# Fitting a nanobody to the strands of a YacL family protein

A glutamate places a negative charge among small, mostly uncharged side chains on the strands of our target, a YacL family protein from Chitinimonas. The binder is a nanobody. Every structure and every change in binding here comes from a computer's assessment of predicted complexes, with nothing measured.

Target sequence, possibly a single domain: MTRPSYQFELDETGQPHASLAGEIDQVADFLNTDVRRSSERCEEILSAIADIQQGTTPAWSCTGNLYELCLSTQGAAIANVYDETLAPAELTLAELATLVRDWHSLLAS

Starting nanobody: QVQLQESGGGLVQAGGSLRLSCAASGSGFYPPRMGWYRQAPGKEREFVATIGNDGNPLYADSVKGRFTISRDNAKNTVYLQMNSLKPEDTAVYYCAVRVLPLTGPLELEPYWGQGTQVTVSS

Backbone model:
């Protein structure tokens, strides 16, 4: 399975940072600005993905500081809430789950 | 299929107030995120305010402290209370509703209202 090769790291002050090939795309920006240090948000997203995959719920969404995350049986979309001319970033639920699990693990390190 | 009904625009003197409403009707979607955008003549449409199904509002800097967005989930209606209006607020105000379908593909584009004119005289 092909995955984006995001780089996750903690800086000297313990702040987490995501990038993709040295740049910050919308997925990295979502992690950096909307999820940040929130283990609770990571758990919430992972739980929502699991509920959709198990058929317990058909859809789920939340709004952060800059993005709305929308989940359904068709995948995930990360959409800028301030500028609707920007095309949303789209991921599969599996891709998002992997990124959020990895981010969550970083926060626990 | 979402249908929007906007109301509440009009002419008001600077310093005055108006309250916009937008009622969304339809079925088969998770409770929508709702918001307001505006477009002045000759300018691009700009963000004003949005509110999610959890009631957490976001505002453009230009309206913070003067405008309040709220929603009535029982009526699927979003409101924009506009206080301390300035001539710069003159624009057509559009309701925007982003639905999340309960089944089927993600719908990434919002539904737009027809717009309601707000005119603030000096």

Numbering runs sequentially along each chain, without an antibody scheme. The glutamate is target E68, which initially forms salt bridges with binder R33 and R98. Binder F47 and L58 rest against target Y82, while CDR3 leucines reach target P58, A76 and P88. All substitutions are in the binder, and each mutant is compared with the baseline, the best design so far.

## 1. What does L100→W/P101→F do in CDR3?

Predicted affinity is lower, and the mutant has no reliable pose. L100 only grazes target A59, C70 and L71, and P101 has no steady partner. The rings may crowd the site or reshape the loop.

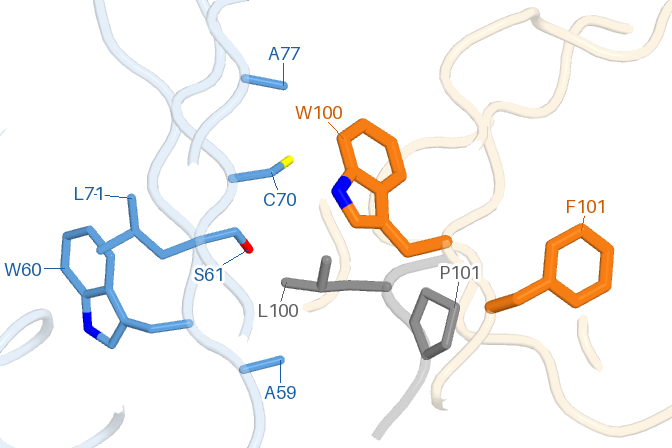
L100→W/P101→F near target A59, C70 and L71, with old side chains gray, new ones orange and target residues blue. Here and below, any dashes link polar atoms that lie close in one sampled model; the text goes by what most predictions agree on, which may be fewer bonds.

## 2. How does Y59→H/G104→H fare?

It lowers predicted affinity and leaves the placement uncertain. Y59 in CDR2 has no stable contact and G104 in CDR3 merely brushes target Q74, so contacts do not explain the loss.

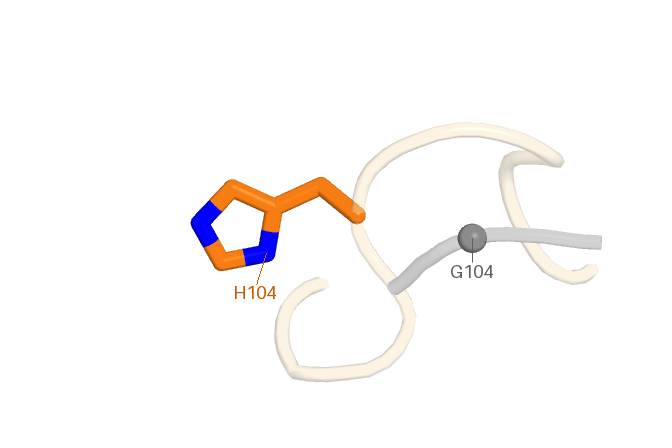
G104→H laid onto the baseline pose, with no target residue close enough to draw.

## 3. What follows from N53→H/L58→I in CDR2?

Predicted affinity is much higher, and this mutant becomes the baseline. H53, like the asparagine, hardly reaches target S61. I58 keeps the leucine's packing on target V81 and Y82 and adds T63. Meanwhile, binder Y30 settles against target W60 and S61, hydrogen-bonding to the S61 backbone. The broader interface plausibly explains the gain, though neither substitution can be credited alone.

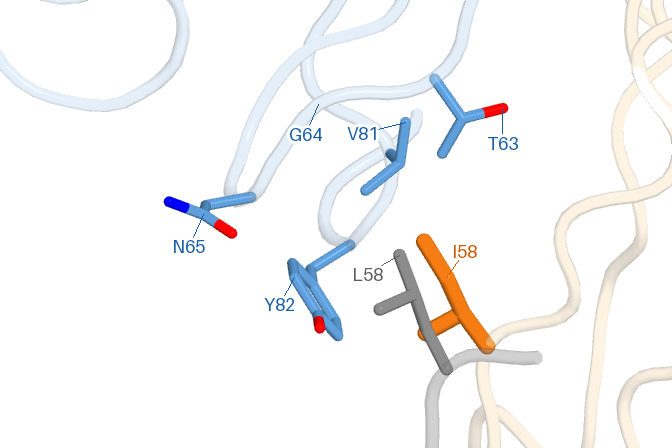
L58→I beside target T63, V81 and Y82.

## 4. What happens with R33→T in CDR1?

Predicted affinity falls sharply, with no dependable pose. The baseline arginine pairs with target E68, hydrogen-bonds to T63 and packs against V81. Threonine has neither its reach nor its charge, which suggests that R33 anchors the complex.

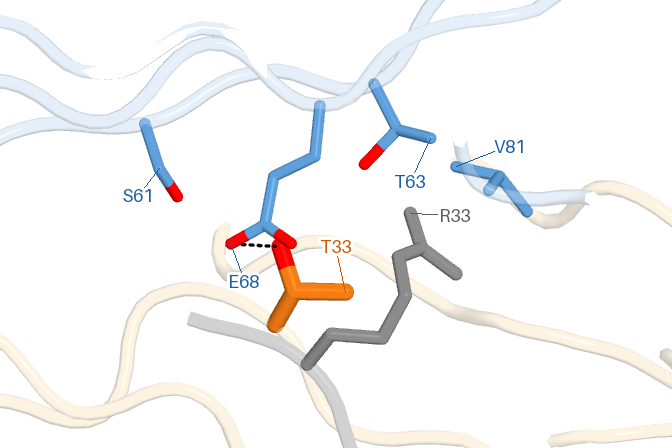
R33→T with target T63, E68 and V81.

## 5. Where does Y30→L/R33→E/L108→E take us?

To much lower predicted affinity and an unresolved pose. Leucine cannot make Y30's side-chain hydrogen bonds at target S61, E33 could repel target E68, and E108 puts charge where leucine packs on target C70 and P88. Any of these could contribute.

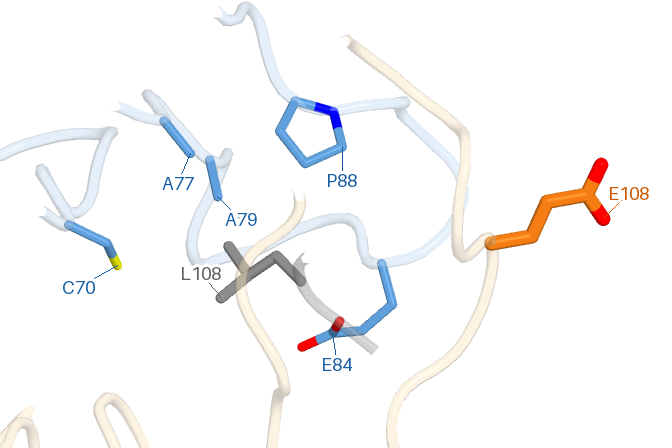
L108→E laid onto the baseline pose, near target C70 and P88.

## 6. What is the effect of P32→K in CDR1?

The predicted affinity is far lower, and the model cannot place the mutant with confidence. Proline packs on target C70. Lysine might seem suited to nearby target E68, but it is probably too long for this spot.

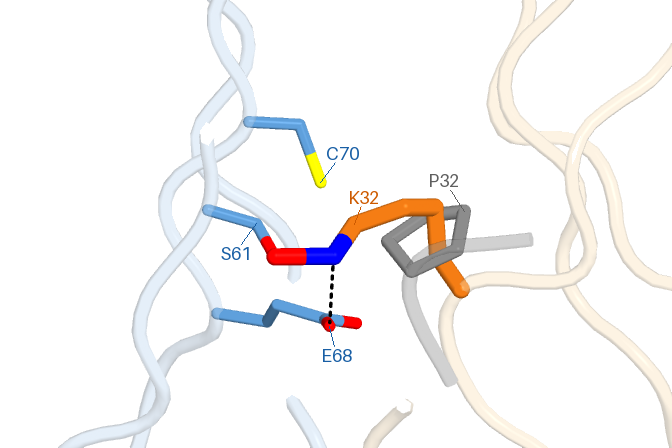
P32→K with target S61, E68 and C70.

## 7. How does Y30→S/R33→I/R98→L compare?

Its predicted affinity is much lower, with no trustworthy pose. Serine lacks the ring that covers target A59, W60 and S61, and both arginines that pair with target E68 are gone. Hydrophobic replacements would leave that carboxylate without its partners.

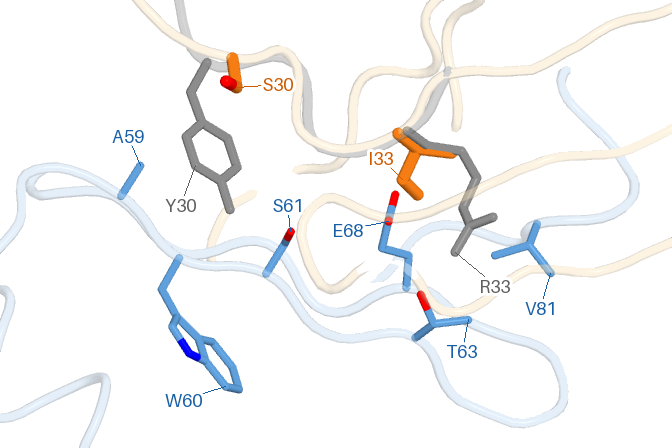
Y30→S/R33→I laid onto the baseline pose, near target W60, S61 and E68.

## 8. What comes of P32→W/D54→S/L102→S?

A large drop in predicted affinity, again without a settled pose. Tryptophan may crowd target C70. The serines replace D54 in CDR2, which hydrogen-bonds to target T63, and L102, which packs on target P58. Their separate effects are unknown.

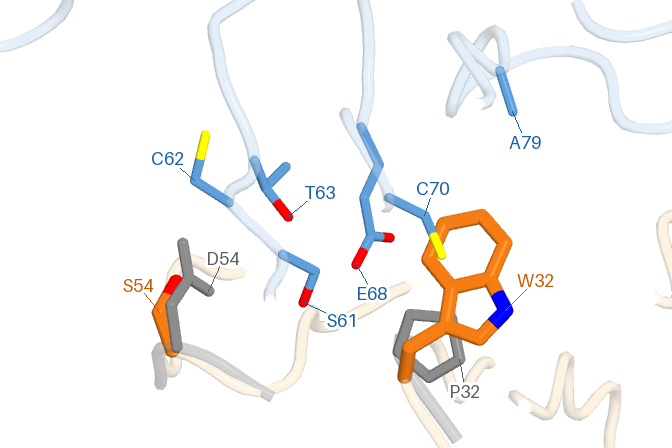
P32→W/D54→S with target C62, T63 and C70.

## 9. What does G52→K do in CDR2?

Predicted affinity is far lower, and no convincing pose emerges. Glycine sits just within reach of target T63 and E68. There may be no room for lysine, however attractive its charge.

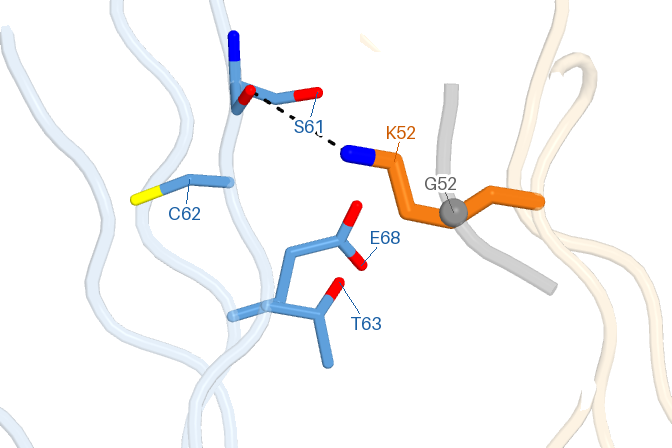
G52→K near target T63 and E68.

## 10. How does the interface respond to R33→G/N56→D?

Predicted affinity is lower. G33 offers target E68 a backbone hydrogen bond in place of a salt bridge, and D56 loses the asparagine's packing on target T63. The binder's framework gains contacts with target V81 while Y30 leaves target S61, apparently a poor trade.

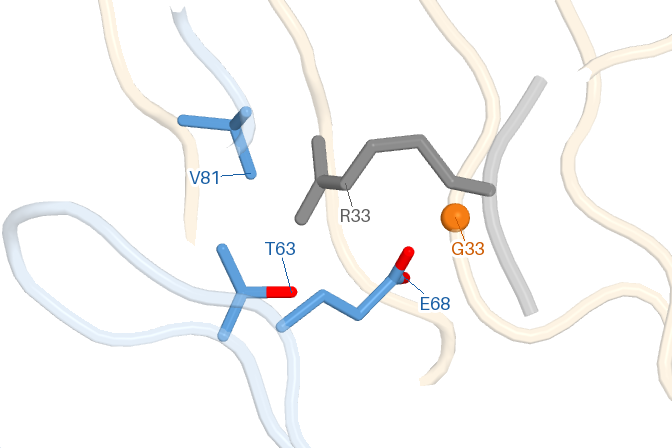
R33→G with target T63, E68 and V81.

## 11. What about R33→K/L108→I?

Predicted affinity is much lower. K33 forms its salt bridge with target E84 instead of E68, and binder D54 loses a hydrogen bond to target T63. I108 still packs on target C70 and P88, adding A77. The likelier cause is lysine, which keeps the charge but lacks arginine's broad hydrogen-bonding head.

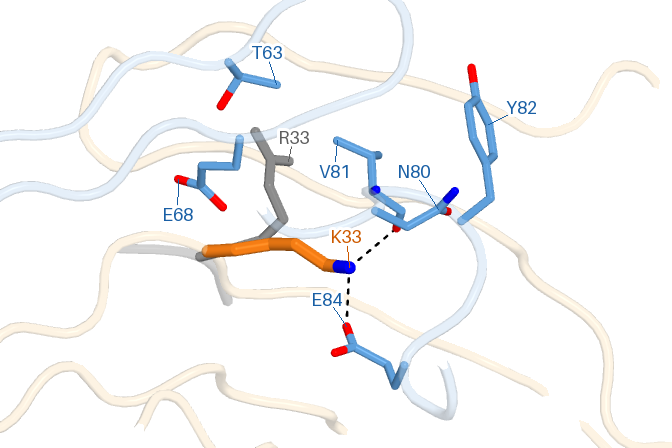
R33→K with target E68, V81 and E84.

## 12. How do the rings of N56→Y/L108→F fare?

The mutant has lower predicted affinity. Y56 packs on target T63 and F108 on target C70 and P88, just as their predecessors do. Binder L100 gains target C70, but I58 loses target T63 and L106 loses target A76, so the extra bulk may displace neighbours.

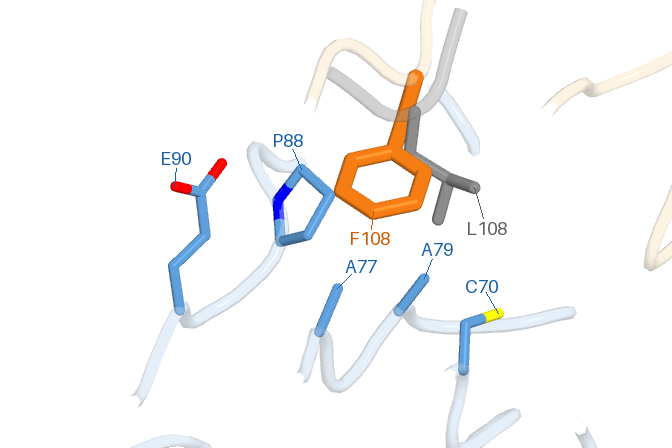
L108→F beside target C70, A77 and P88.

## 13. What results from R33→N/N56→Q/L102→Y?

Predicted affinity drops steeply, and the pose is in doubt. Neutral asparagine cannot form the salt bridge to target E68. That may be enough, although the larger side chains facing target T63 and P58 could also matter.

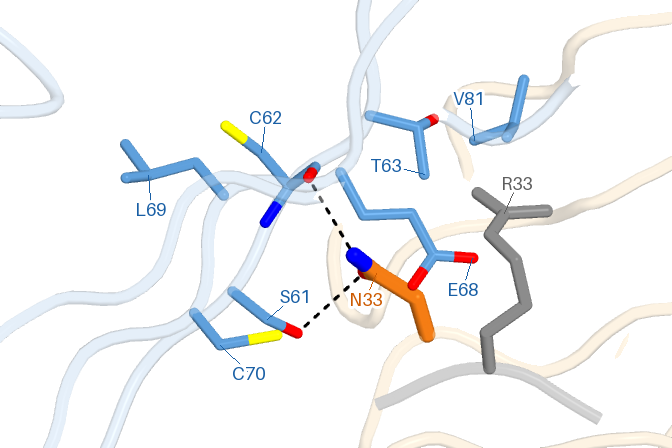
R33→N with target T63, E68 and V81.

## 14. What does P32→V change?

Predicted affinity is higher, giving a new baseline. Valine keeps proline's contact with target C70 and also packs on E68. Binder N56 gains a hydrogen bond to the target T63 backbone, although Y30 and R33 give up some contacts. A compact, branched side chain seems to fit this space well.

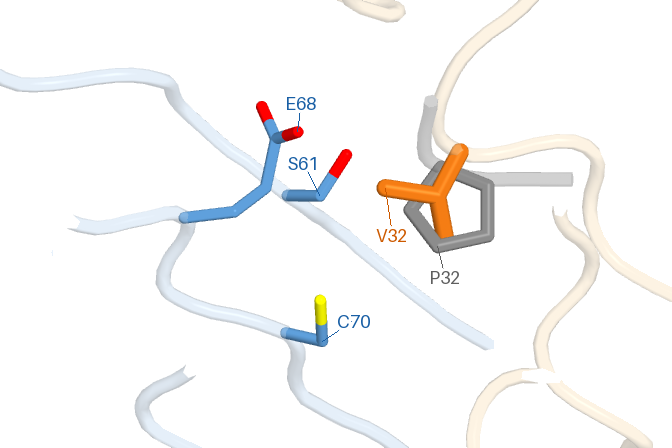
P32→V with target S61, E68 and C70.

## 15. Where does D54→H/L102→Y/L106→V land?

Far lower in predicted affinity, with no secure pose. Histidine removes a negative charge near target E68, but replaces an aspartate that hydrogen-bonds to both the side chain and backbone of T63. Tyrosine alters the contact with target P58, and valine may fall short of target G75, A76 and A77.

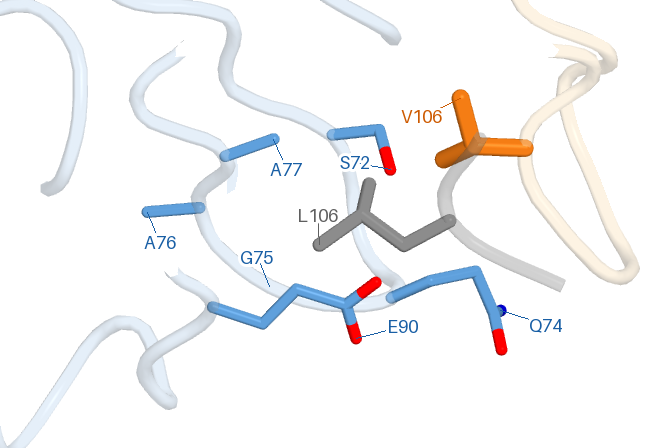
L106→V laid onto the baseline pose, near target G75, A76 and A77.

## 16. How does R33→S/G104→F perform?

Predicted affinity is much lower. S33 hydrogen-bonds to target E68 but loses the salt bridge and the bond to T63. F104, like glycine, scarcely meets target Q74. A neutral hydrogen bond appears to be no substitute for the arginine.

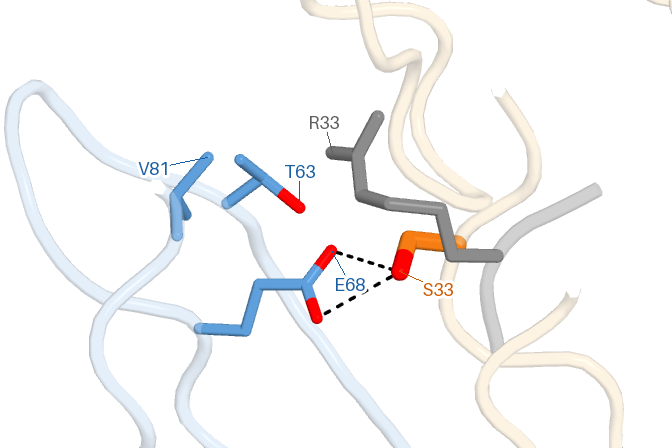
R33→S with target T63, E68 and V81.

## 17. What difference does one carbon make in V32→L?

A large one: predicted affinity is far lower. Leucine still touches target C70 but loses E68, and binder Y30 loses its packing on target W60 and its bond to the S61 backbone. The longer side chain probably shifts CDR1 off the strand.

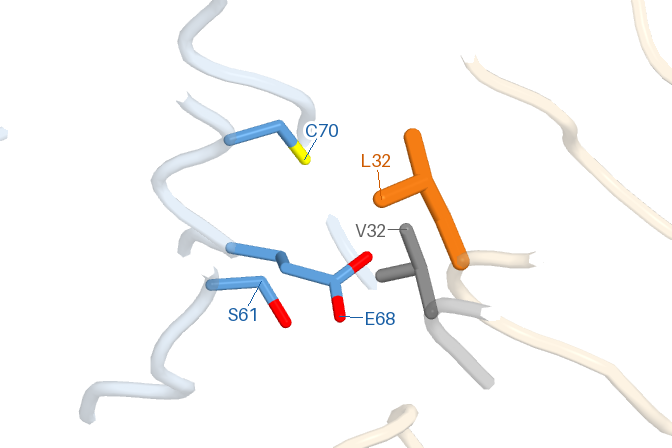
V32→L with target S61, E68 and C70.

## 18. What does P57→E/V99→A/P110→E bring?

Higher predicted affinity, so all three substitutions join the baseline. None of the old residues has a steady contact, and E110 only brings a like charge near target E84, which binder R98 stops pairing with. Binder Y30 regains contacts with target S61, and R33 packs on target E68 again. The benefit may be indirect, through loop shape; contacts at the substituted positions do not explain it.

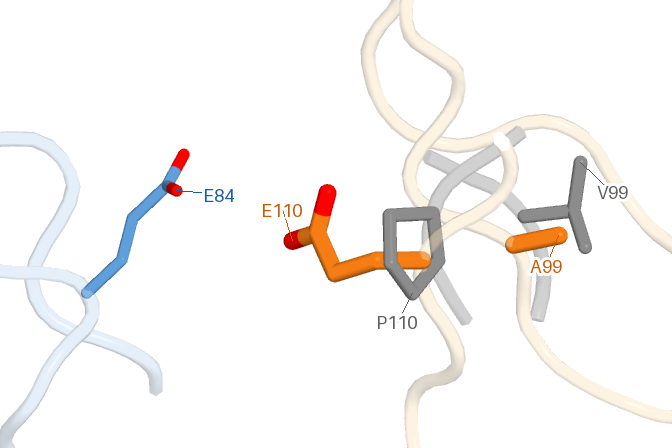
P110→E/V99→A with target E84.

## 19. What is the outcome of Y30→T/R98→I/L106→Y?

Predicted affinity is much lower, and the placement is unreliable. R98 is by now only marginally in contact. Threonine removes the ring lying along target A59, W60 and S61, while tyrosine may be too large against target G75 and A76.

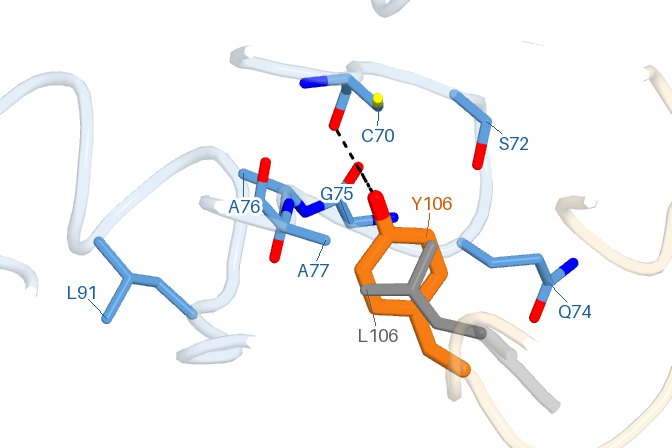
L106→Y near target G75, A76 and A77.

## What does this target ask of a binder?

The best design is mutant 18, carrying P32→V/N53→H/P57→E/L58→I/V99→A/P110→E. Its predicted affinity is much higher than at the start, and its interface is modelled with confidence.

Final nanobody: QVQLQESGGGLVQAGGSLRLSCAASGSGFYPVRMGWYRQAPGKEREFVATIGHDGNEIYADSVKGRFTISRDNAKNTVYLQMNSLKPEDTAVYYCAVRALPLTGPLELEEYWGQGTQVTVSS

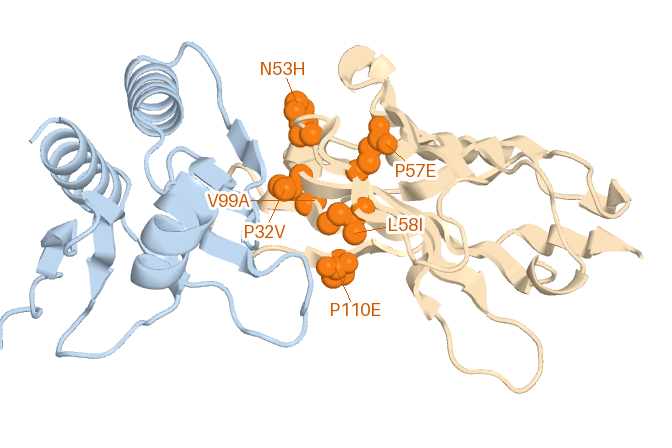
The final complex, with the target pale blue, the binder pale orange and side chains that differ from the start as orange spheres.

The predictions favor arginine at binder position 33, linking target E68 and T63. Every mutant that replaces it has lower predicted affinity, even with lysine. Next door, they favor compact valine at 32 against target C70 and E68, over proline and especially over leucine or lysine.

Around that centre, the favored design lays Y30 along target A59 to S61 and hydrogen-bonds D54 to target T63. It packs I58 on target V81 and Y82, and spreads CDR3 leucines over target P58, C70, G75 and A76. These preferences are less certain, because those positions only change in combination.

The predictions argue against lysine at binder position 52 and, more tentatively, against new aromatic bulk in CDR3. They favor modest hydrophobic side chains and hydrogen bonds to the strand, arranged around a well-placed arginine.